# Mutating a minibinder against a JAB domain protein

The target is a JAB domain-containing protein from the TACK group.

Target sequence: MKLMEIAFPRDLFEGLLQLAKDNHPHEIFLLLRGRMEKMTAYVEEFIFPIGTTFGLGFSGFSPYSLPLDPSIIGSVHSHPSGLPRPSIQDLHSFFGVIMVIVAYPYDLTSTAAYHKSGRMLKIRVI

Starting binder sequence: SRPARLARQVAPKTRRLLRRILRGQRRRLGLSPGEFRRVVAEIRERYRGSPPVYWALAEAGEAVLAD

Modelled complex:
């Protein structure tokens, strides 16, 4: 089956938007943890990719020491510029299967999701 | 304190989400208290002169350590 949509729990999605607002005009970046079922990816958690968790910095951990985790399905980042489309750099840094972009003013209508193939995904808030 | 004041510039909903994120990450990765303390220290290192969200993230990490 072809992935067609990404679903967020309402509390997670609203929290994500508020996080982006609070960090404006600085970008946020999180990993998405979830599961695929039929044509829908269900977001279950966010991951803040910093420090020991991803082997960055002073802990001595590296990305190579992180366990493989198929439930990490993609990423979300913000665009303070207000355009929810991937930049060339975003495409080069595409992580996982799904990229979500939350753009200023950080609401659902300024949010977009992309499959790694370049196809847009429908966003559902549940 | 100064970090606590800066963290309060961040909405309560954001602070709750950051605690949820860090609690989940500690649990999923099986981080020991010492390993998680190191993560919190790295968060604090990163926020020198940086956005309010990183101050709130460090505060969230300290709250999770207190669990």
């Amino acid at each position: 089956m072809k992935l067609m949509e990404i679903a967020f729990p309402r509390d997670l999605f609203e929290g994500l938007l508020q996080l982006a607002k609070d960090n404006h005009p600085h970008e946020i970046f999180l990993l998405l943890r979830g599961r695929m079922e039929k044509m829908t990816a269900y977001v279950e958690e966010f991951i803040f990719p910093i420090g020991t968790t991803f082997g960055l910095g002073f802990s001595g951990f590296s990305p190579y020491s992180l366990p493989l985790d198929p439930s990490i399905i993609g990423s979300v980042h913000s665009h303070p510029s207000g355009l929810p489309r991937p930049s060339i750099q975003d495409l080069h840094s595409f992580f996982g299967v799904i990229m979500v972009i939350v753009a200023y003013p950080y609401d659902l209508t300024s949010t977009a999701a992309y499959h790694k193939s370049g196809r847009m995904l429908k966003i559902r808030v549940i | 304190s100064r970090p606590a004041r800066l963290a309060r510039q961040v909405a309560p909903k954001t602070r709750r989400l950051l605690r949820r994120i860090l609690r989940g990450q500690r649990r999923r990765l099986g981080l020991s208290p010492g390993e998680f303390r190191r993560v919190v220290a790295e968060i604090r290192e990163r926020y020198r002169g940086s956005p309010p969200v990183y101050w709130a993230l460090a505060e969230a990490g300290e709250a999770v350590l207190a669990d």

All structures here are modeled, and the effects on binding are estimates that no experiment has tested.

## 1. R38Q

The starting binder is the first template, the best design so far. Its Arg38, in helix 3, grazes target Phe58. Would R38Q make predicted binding worse or better?

Neither, so the template stays. Gln38 has no stable target contact, and the arginine probably contributes little.

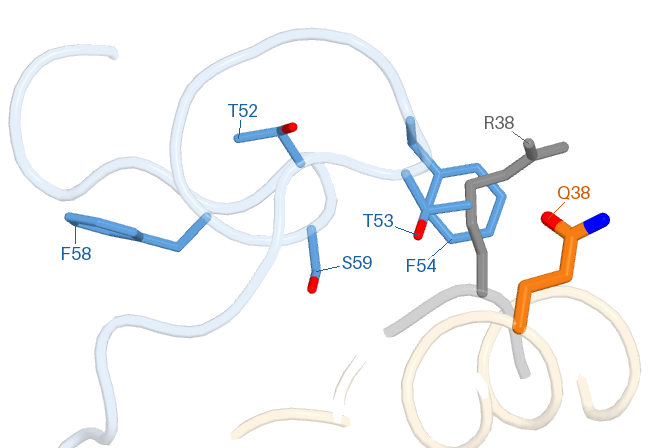
R38Q near target Thr52 and Phe58, with the old side chain gray, the new one orange and target residues blue. These views use one predicted model apiece and draw its polar contacts as dashes; only those that persist from model to model count as bonds in the text.

## 2. I21Y/V53T

Binder Ile21, in helix 2, rests against target Phe46, Ile47 and Phe48; Val53, in helix 4, meets target Leu19, Asp22 and Asn23. True or false: I21Y/V53T would favor modeled binding.

False; it strongly disfavors it. The variant cannot be placed reliably. Tyrosine may crowd a nonpolar patch, or threonine may be too polar beside target Leu19.

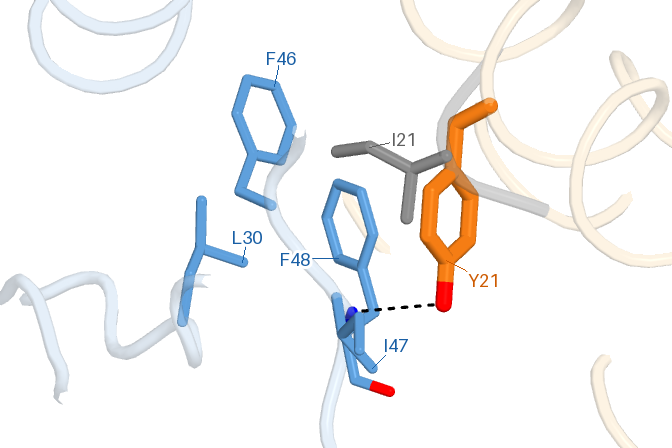
I21Y near target Leu30, Phe46, Ile47 and Phe48.

## 3. T14N/Q25E

In helix 2, binder Thr14 hydrogen-bonds to target Asp22 and the backbone of Gln18 and Leu19, while Gln25 bonds to the target's Phe48 backbone. Is T14N/Q25E predicted to bind worse than the template?

Yes, far worse. The binder shifts. Asn14 keeps the bond to target Asp22 but moves its backbone bonding to Gly15, and Glu25 trades its backbone bond for a salt bridge with target Arg33. The original bonds may hold the helix in register.

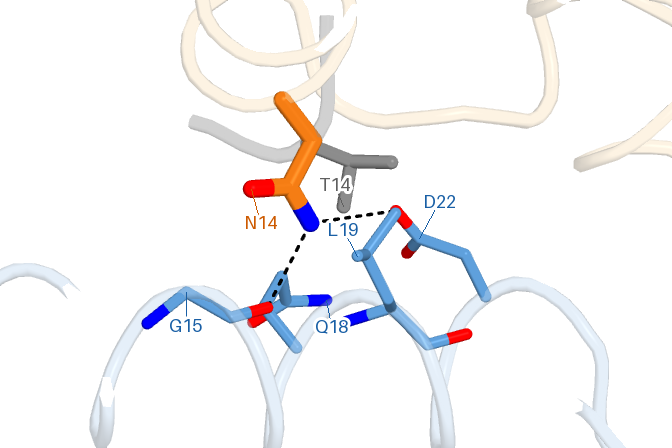
T14N near target Gly15, Gln18, Leu19 and Asp22.

## 4. I21L/E35D

Binder Ile21 covers target Phe46 through Phe48, and Glu35, in helix 3, brushes target Phe61. True or false: I21L/E35D would cost some predicted binding.

True, a great deal. Asp35 leans on target Phe61, but Leu21 misses target Ile47, and other helix 2 contacts disappear. Leucine's different branching may unsettle the helix, though either mutation could be responsible.

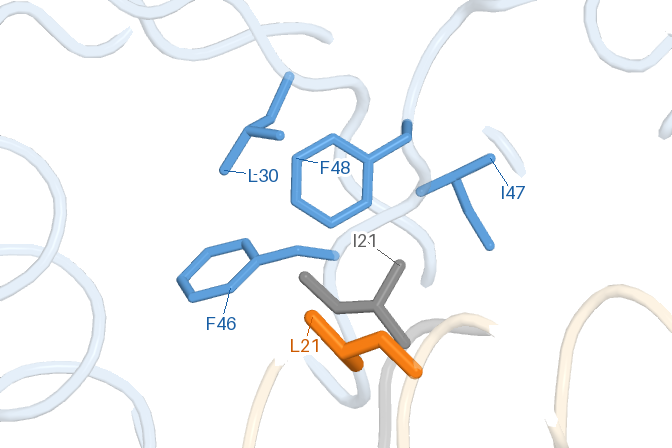
I21L beside target Phe46, Ile47 and Phe48.

## 5. R38A

Binder Arg38 only skims target Phe58. Would R38A weaken or strengthen expected binding?

Neither. Ala38 makes no lasting contact. With glutamine also tolerated, the charge here seems dispensable.

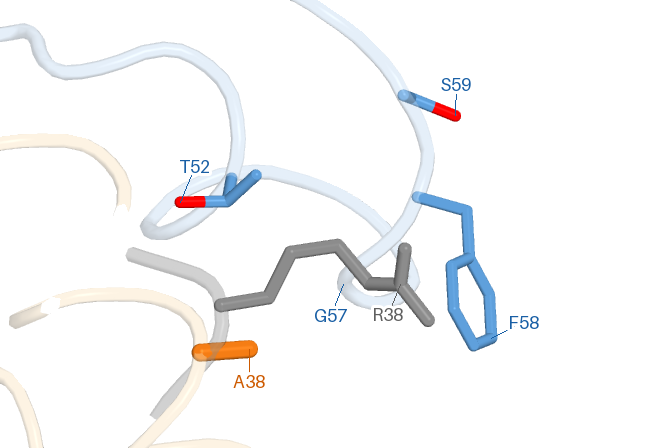
R38A near target Thr52, Phe58 and Ser59.

## 6. Q25F/R27A

Binder Gln25 lies on target Ile47 and Phe48, and nearby Arg27 forms a salt bridge with target Glu45. True or false: Q25F/R27A would favor computed binding.

False; it is about unchanged. Phe25 meets target Ile50, while Ala27 loses the bridge. New nonpolar contact may offset the lost polar bonds.

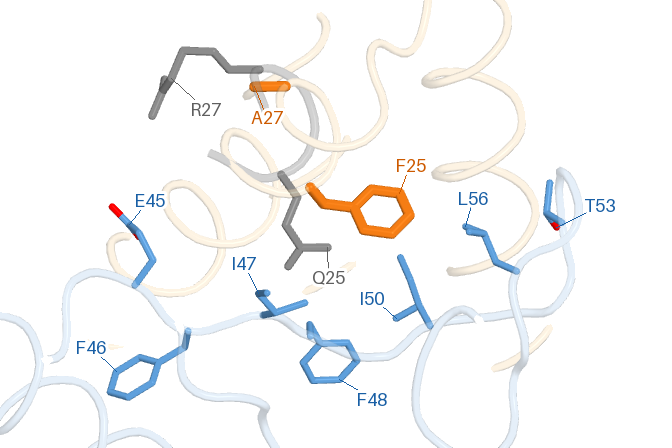
Q25F/R27A near target Glu45, Phe48 and Ile50.

## 7. E45L

The binder's own Glu45, in helix 3, has no stable target partner. Is E45L expected to bind worse than the template?

No, about equally. Leu45 also stays off the target, which probably explains the indifference.

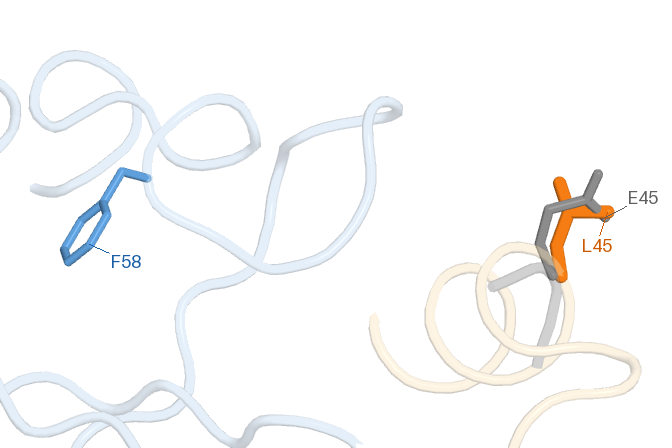
Binder E45L with target Phe58.

## 8. I21M

Binder Ile21 sits on target Phe46, Ile47 and Phe48. True or false: I21M would sacrifice some modeled binding.

True. Met21 reaches target Leu30 but loses Ile47, and binder Arg20 leaves target Leu12. Compact, branched isoleucine appears to fit better than a longer, flexible chain.

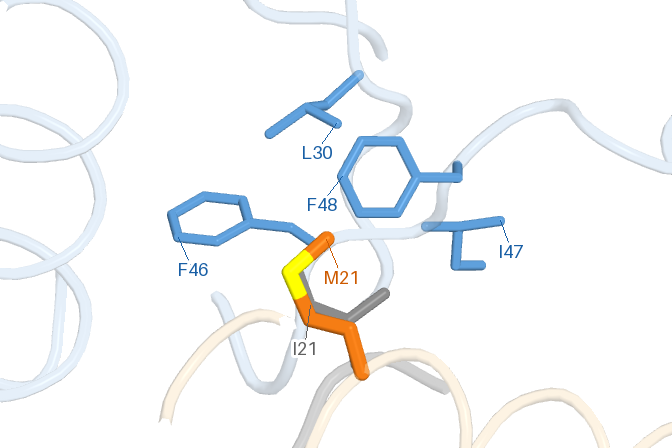
I21M among target Leu30, Phe46, Ile47 and Phe48.

## 9. R28Y/Y47F

Binder Arg28, in helix 2, pairs with target Glu45 but presses against the like-charged Arg33. Binder Tyr47, in helix 3, has no lasting contact. Would R28Y/Y47F make predicted binding worse or better?

Better, and this becomes the template. Tyr28 lies against target Arg33, Ile47, Leu66 and Ile72 and hydrogen-bonds to Asp69; binder Phe47 meets target Ile50. Less repulsion and broader packing may both help, but this step cannot separate the mutations.

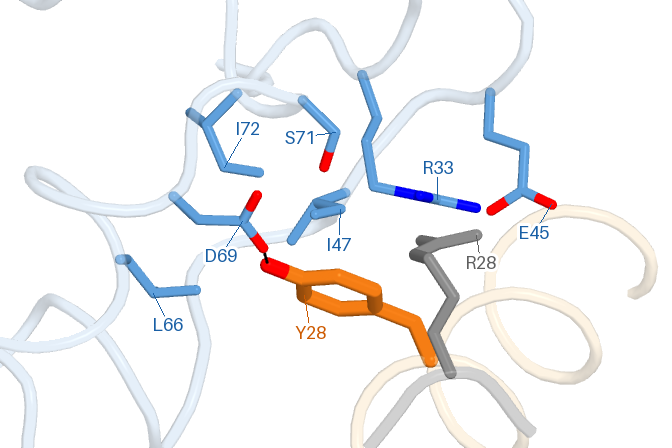
R28Y near target Arg33, Glu45, Ile47 and Asp69.

## 10. G24S/Y28R

Binder Gly24, in helix 2, grazes target Glu45, while Tyr28 spans target Arg33, Ile47 and Asp69. True or false: relative to the new template, G24S/Y28R would favor modeled binding.

False; it disfavors it. Ser24 and Arg28 both bond to target Glu45, but the ring's packing is gone and arginine again faces target Arg33, a plausible cost.

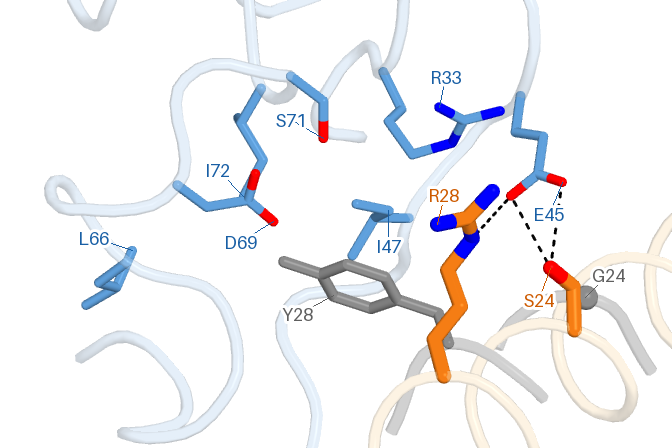
G24S/Y28R near target Arg33, Glu45 and Asp69.

## 11. W55F

Binder Trp55, in helix 4, makes no consistent target contact. Is W55F predicted to bind worse than the template?

Yes. Phe55 makes none either, though binder Ile21 loses target Ile47. Direct contacts do not explain this result; tryptophan may support the binder's fold.

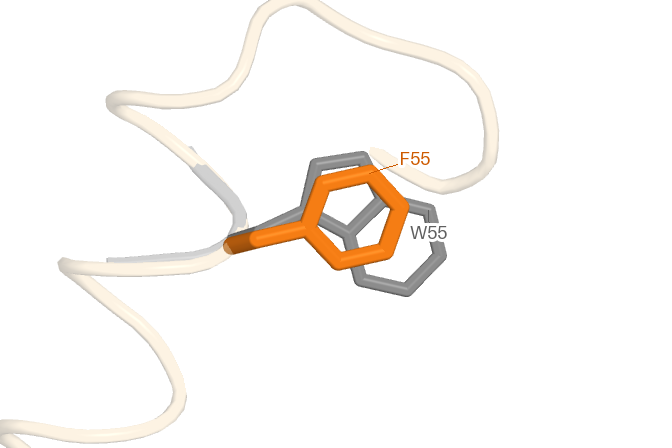
W55F, with no target residue close enough to draw.

## 12. G24S

Binder Gly24 sits just within reach of target Glu45. True or false: G24S alone would cost some computed binding.

False; binding is retained, and the template stays. Ser24 rests on target Glu45, which also pairs with binder Arg20. This neutral result points to Y28R as the likely liability in step 10.

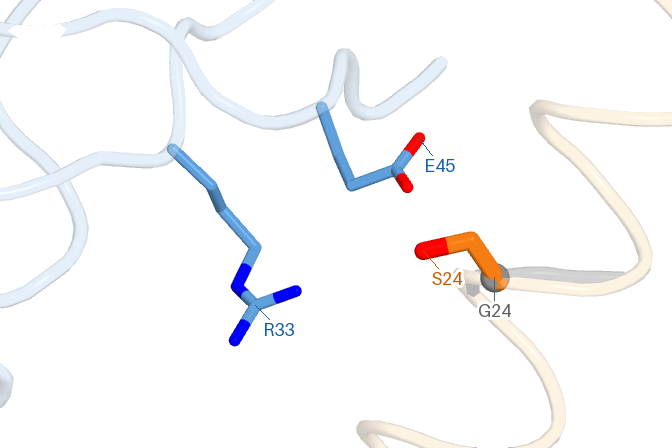
G24S beside target Arg33 and Glu45.

## 13. A11E/K13Y

Binder Ala11, in a loop, touches target Gln18 and bonds through its backbone to Asp22. Binder Lys13, in helix 2, forms a salt bridge with target Glu14. Would A11E/K13Y lower or raise expected affinity?

Lower it, greatly. Glu11 presses against target Asp22, Tyr13 swaps the bridge for a bond to the target's Asp11 backbone, and binder Thr14 loses its bonds to the target backbone. Adding negative charge and removing positive charge probably suits this acidic helix poorly.

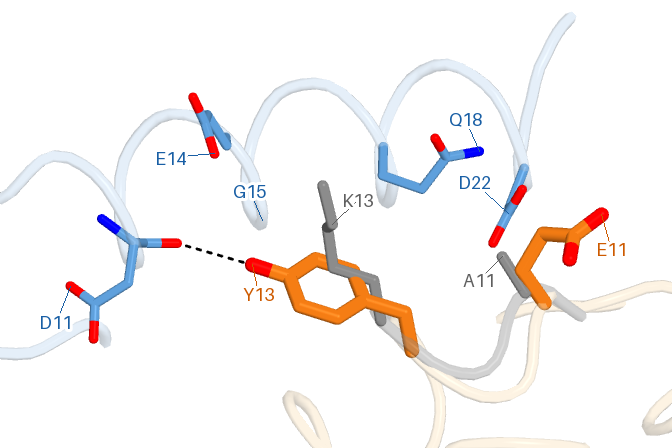
A11E/K13Y near target Asp11, Glu14, Gln18 and Asp22.

## 14. Y28N

Binder Tyr28 covers target Arg33, Ile47, Leu66 and Ile72 and bonds to Asp69. True or false: Y28N would favor predicted binding.

False; binding weakens. Asn28 touches target Arg33 and bonds to Glu45 but misses the nonpolar residues. Since asparagine is also uncharged, tyrosine seems to offer more than relief from repulsion.

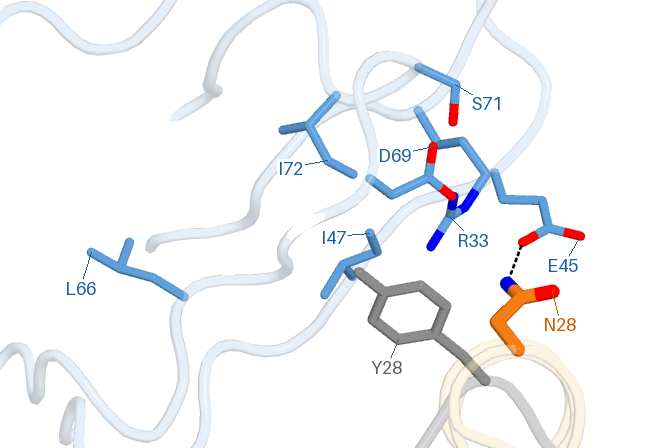
Y28N near target Arg33, Glu45, Ile47 and Asp69.

## 15. V10P/L29I

Binder Val10, in a loop, rests on target Asp22, and Leu29, in helix 2, on target Phe61. Is V10P/L29I modeled to bind worse than the template?

Yes. Pro10 only brushes target Asp22, Ile29 leaves target Phe61 and grazes Ser59, and binder Thr14 loses its bond to target Leu19. Proline's rigidity or the lost packing at position 29 could be responsible.

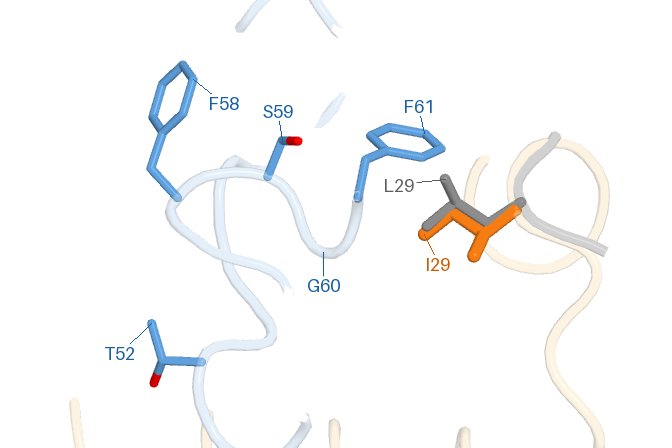
L29I near target Phe58, Ser59 and Phe61.

## 16. L18F/Q25D

In helix 2, binder Leu18 leans on target Phe48, whose backbone bonds to binder Gln25. True or false: L18F/Q25D would forfeit some expected binding.

True, and the loss is large. No reliable bound arrangement emerges. Phenylalanine may be too bulky, while aspartate is shorter than glutamine and its side chain cannot donate a hydrogen bond.

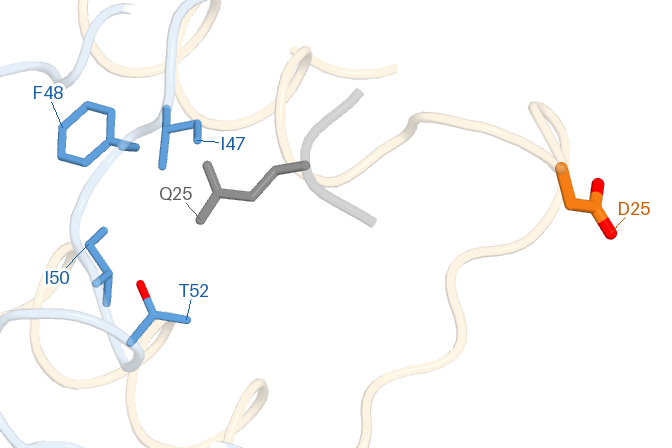
Q25D laid onto the template's pose, near target Ile47, Phe48 and Ile50.

## 17. V10A

Binder Val10 sets its branched, nonpolar side chain against target Asp22. Would V10A make predicted binding worse or better?

Far better, giving a new template. Ala10 scarcely reaches target Asp22, but binder Leu18 gains target Leu19, and binder Ile21 and Leu22 settle on target Phe48, although some other contacts lapse. Proline also withdraws from Asp22, so withdrawal alone may not suffice. A small residue without proline's backbone constraint perhaps lets helix 2 seat better.

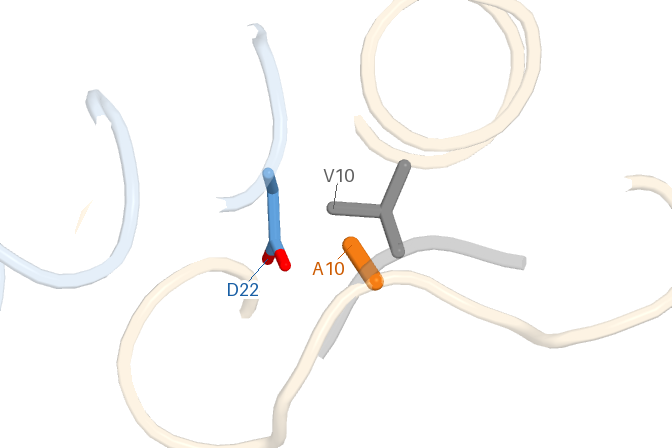
V10A beside target Asp22.

## 18. R46E

Binder Arg46, in helix 3, lies on target Pro49 and bonds to its backbone. True or false: R46E would favor computed binding.

False; it is essentially unaffected, so Arg46 stays. Glu46 holds no stable contact, suggesting that the bond adds little.

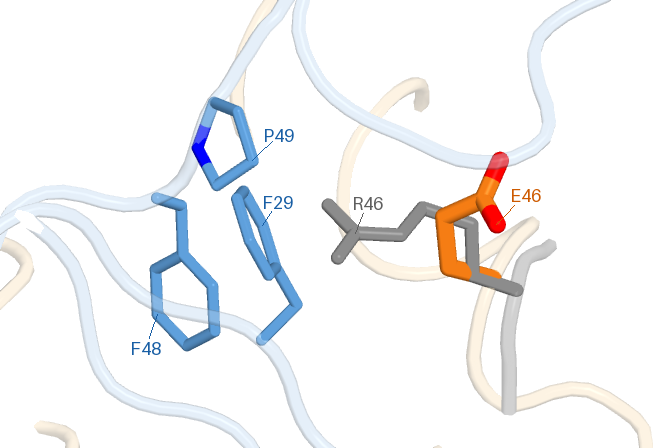
R46E near target Phe29, Phe48 and Pro49.

## What the target wants

The best design carries V10A/R28Y/Y47F and is predicted to bind far better than the start, with a confidently modeled interface.

Final sequence: SRPARLARQAAPKTRRLLRRILRGQRRYLGLSPGEFRRVVAEIRERFRGSPPVYWALAEAGEAVLAD

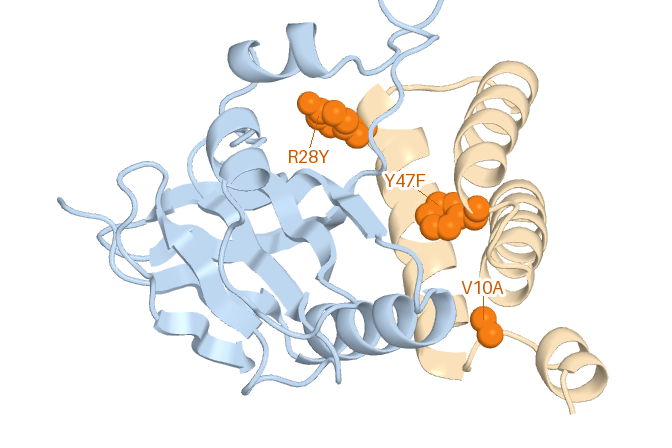
The final complex, with the target pale blue, the binder pale orange and side chains that differ from the start as orange spheres.

The predictions favor an interface centered on binder helix 2. Its aliphatic Leu17, Leu18, Ile21 and Leu22 cover target Leu19, Phe46 and Phe48, helped by binder Ile43, Phe47, Val53 and Leu57. Isoleucine fares best among the residues tried at position 21.

Around this core, they favor a small alanine at binder position 10, threonine at 14 to bond with the target backbone, and tyrosine at 28 to combine broad packing with a bond to target Asp69. Positive Lys13 and Arg20 complement target Glu14 and Asp11. Binder positions 24, 38, 45 and 46 tolerate the mutations tried.

The predictions argue against methionine at 21, arginine or asparagine at 28, and shrinking Trp55 to phenylalanine. Acidic residues at 11 or 25, proline at 10, and replacements for Lys13, Thr14, Leu18, Leu29 or Val53 also look risky, though that evidence comes only from paired mutations.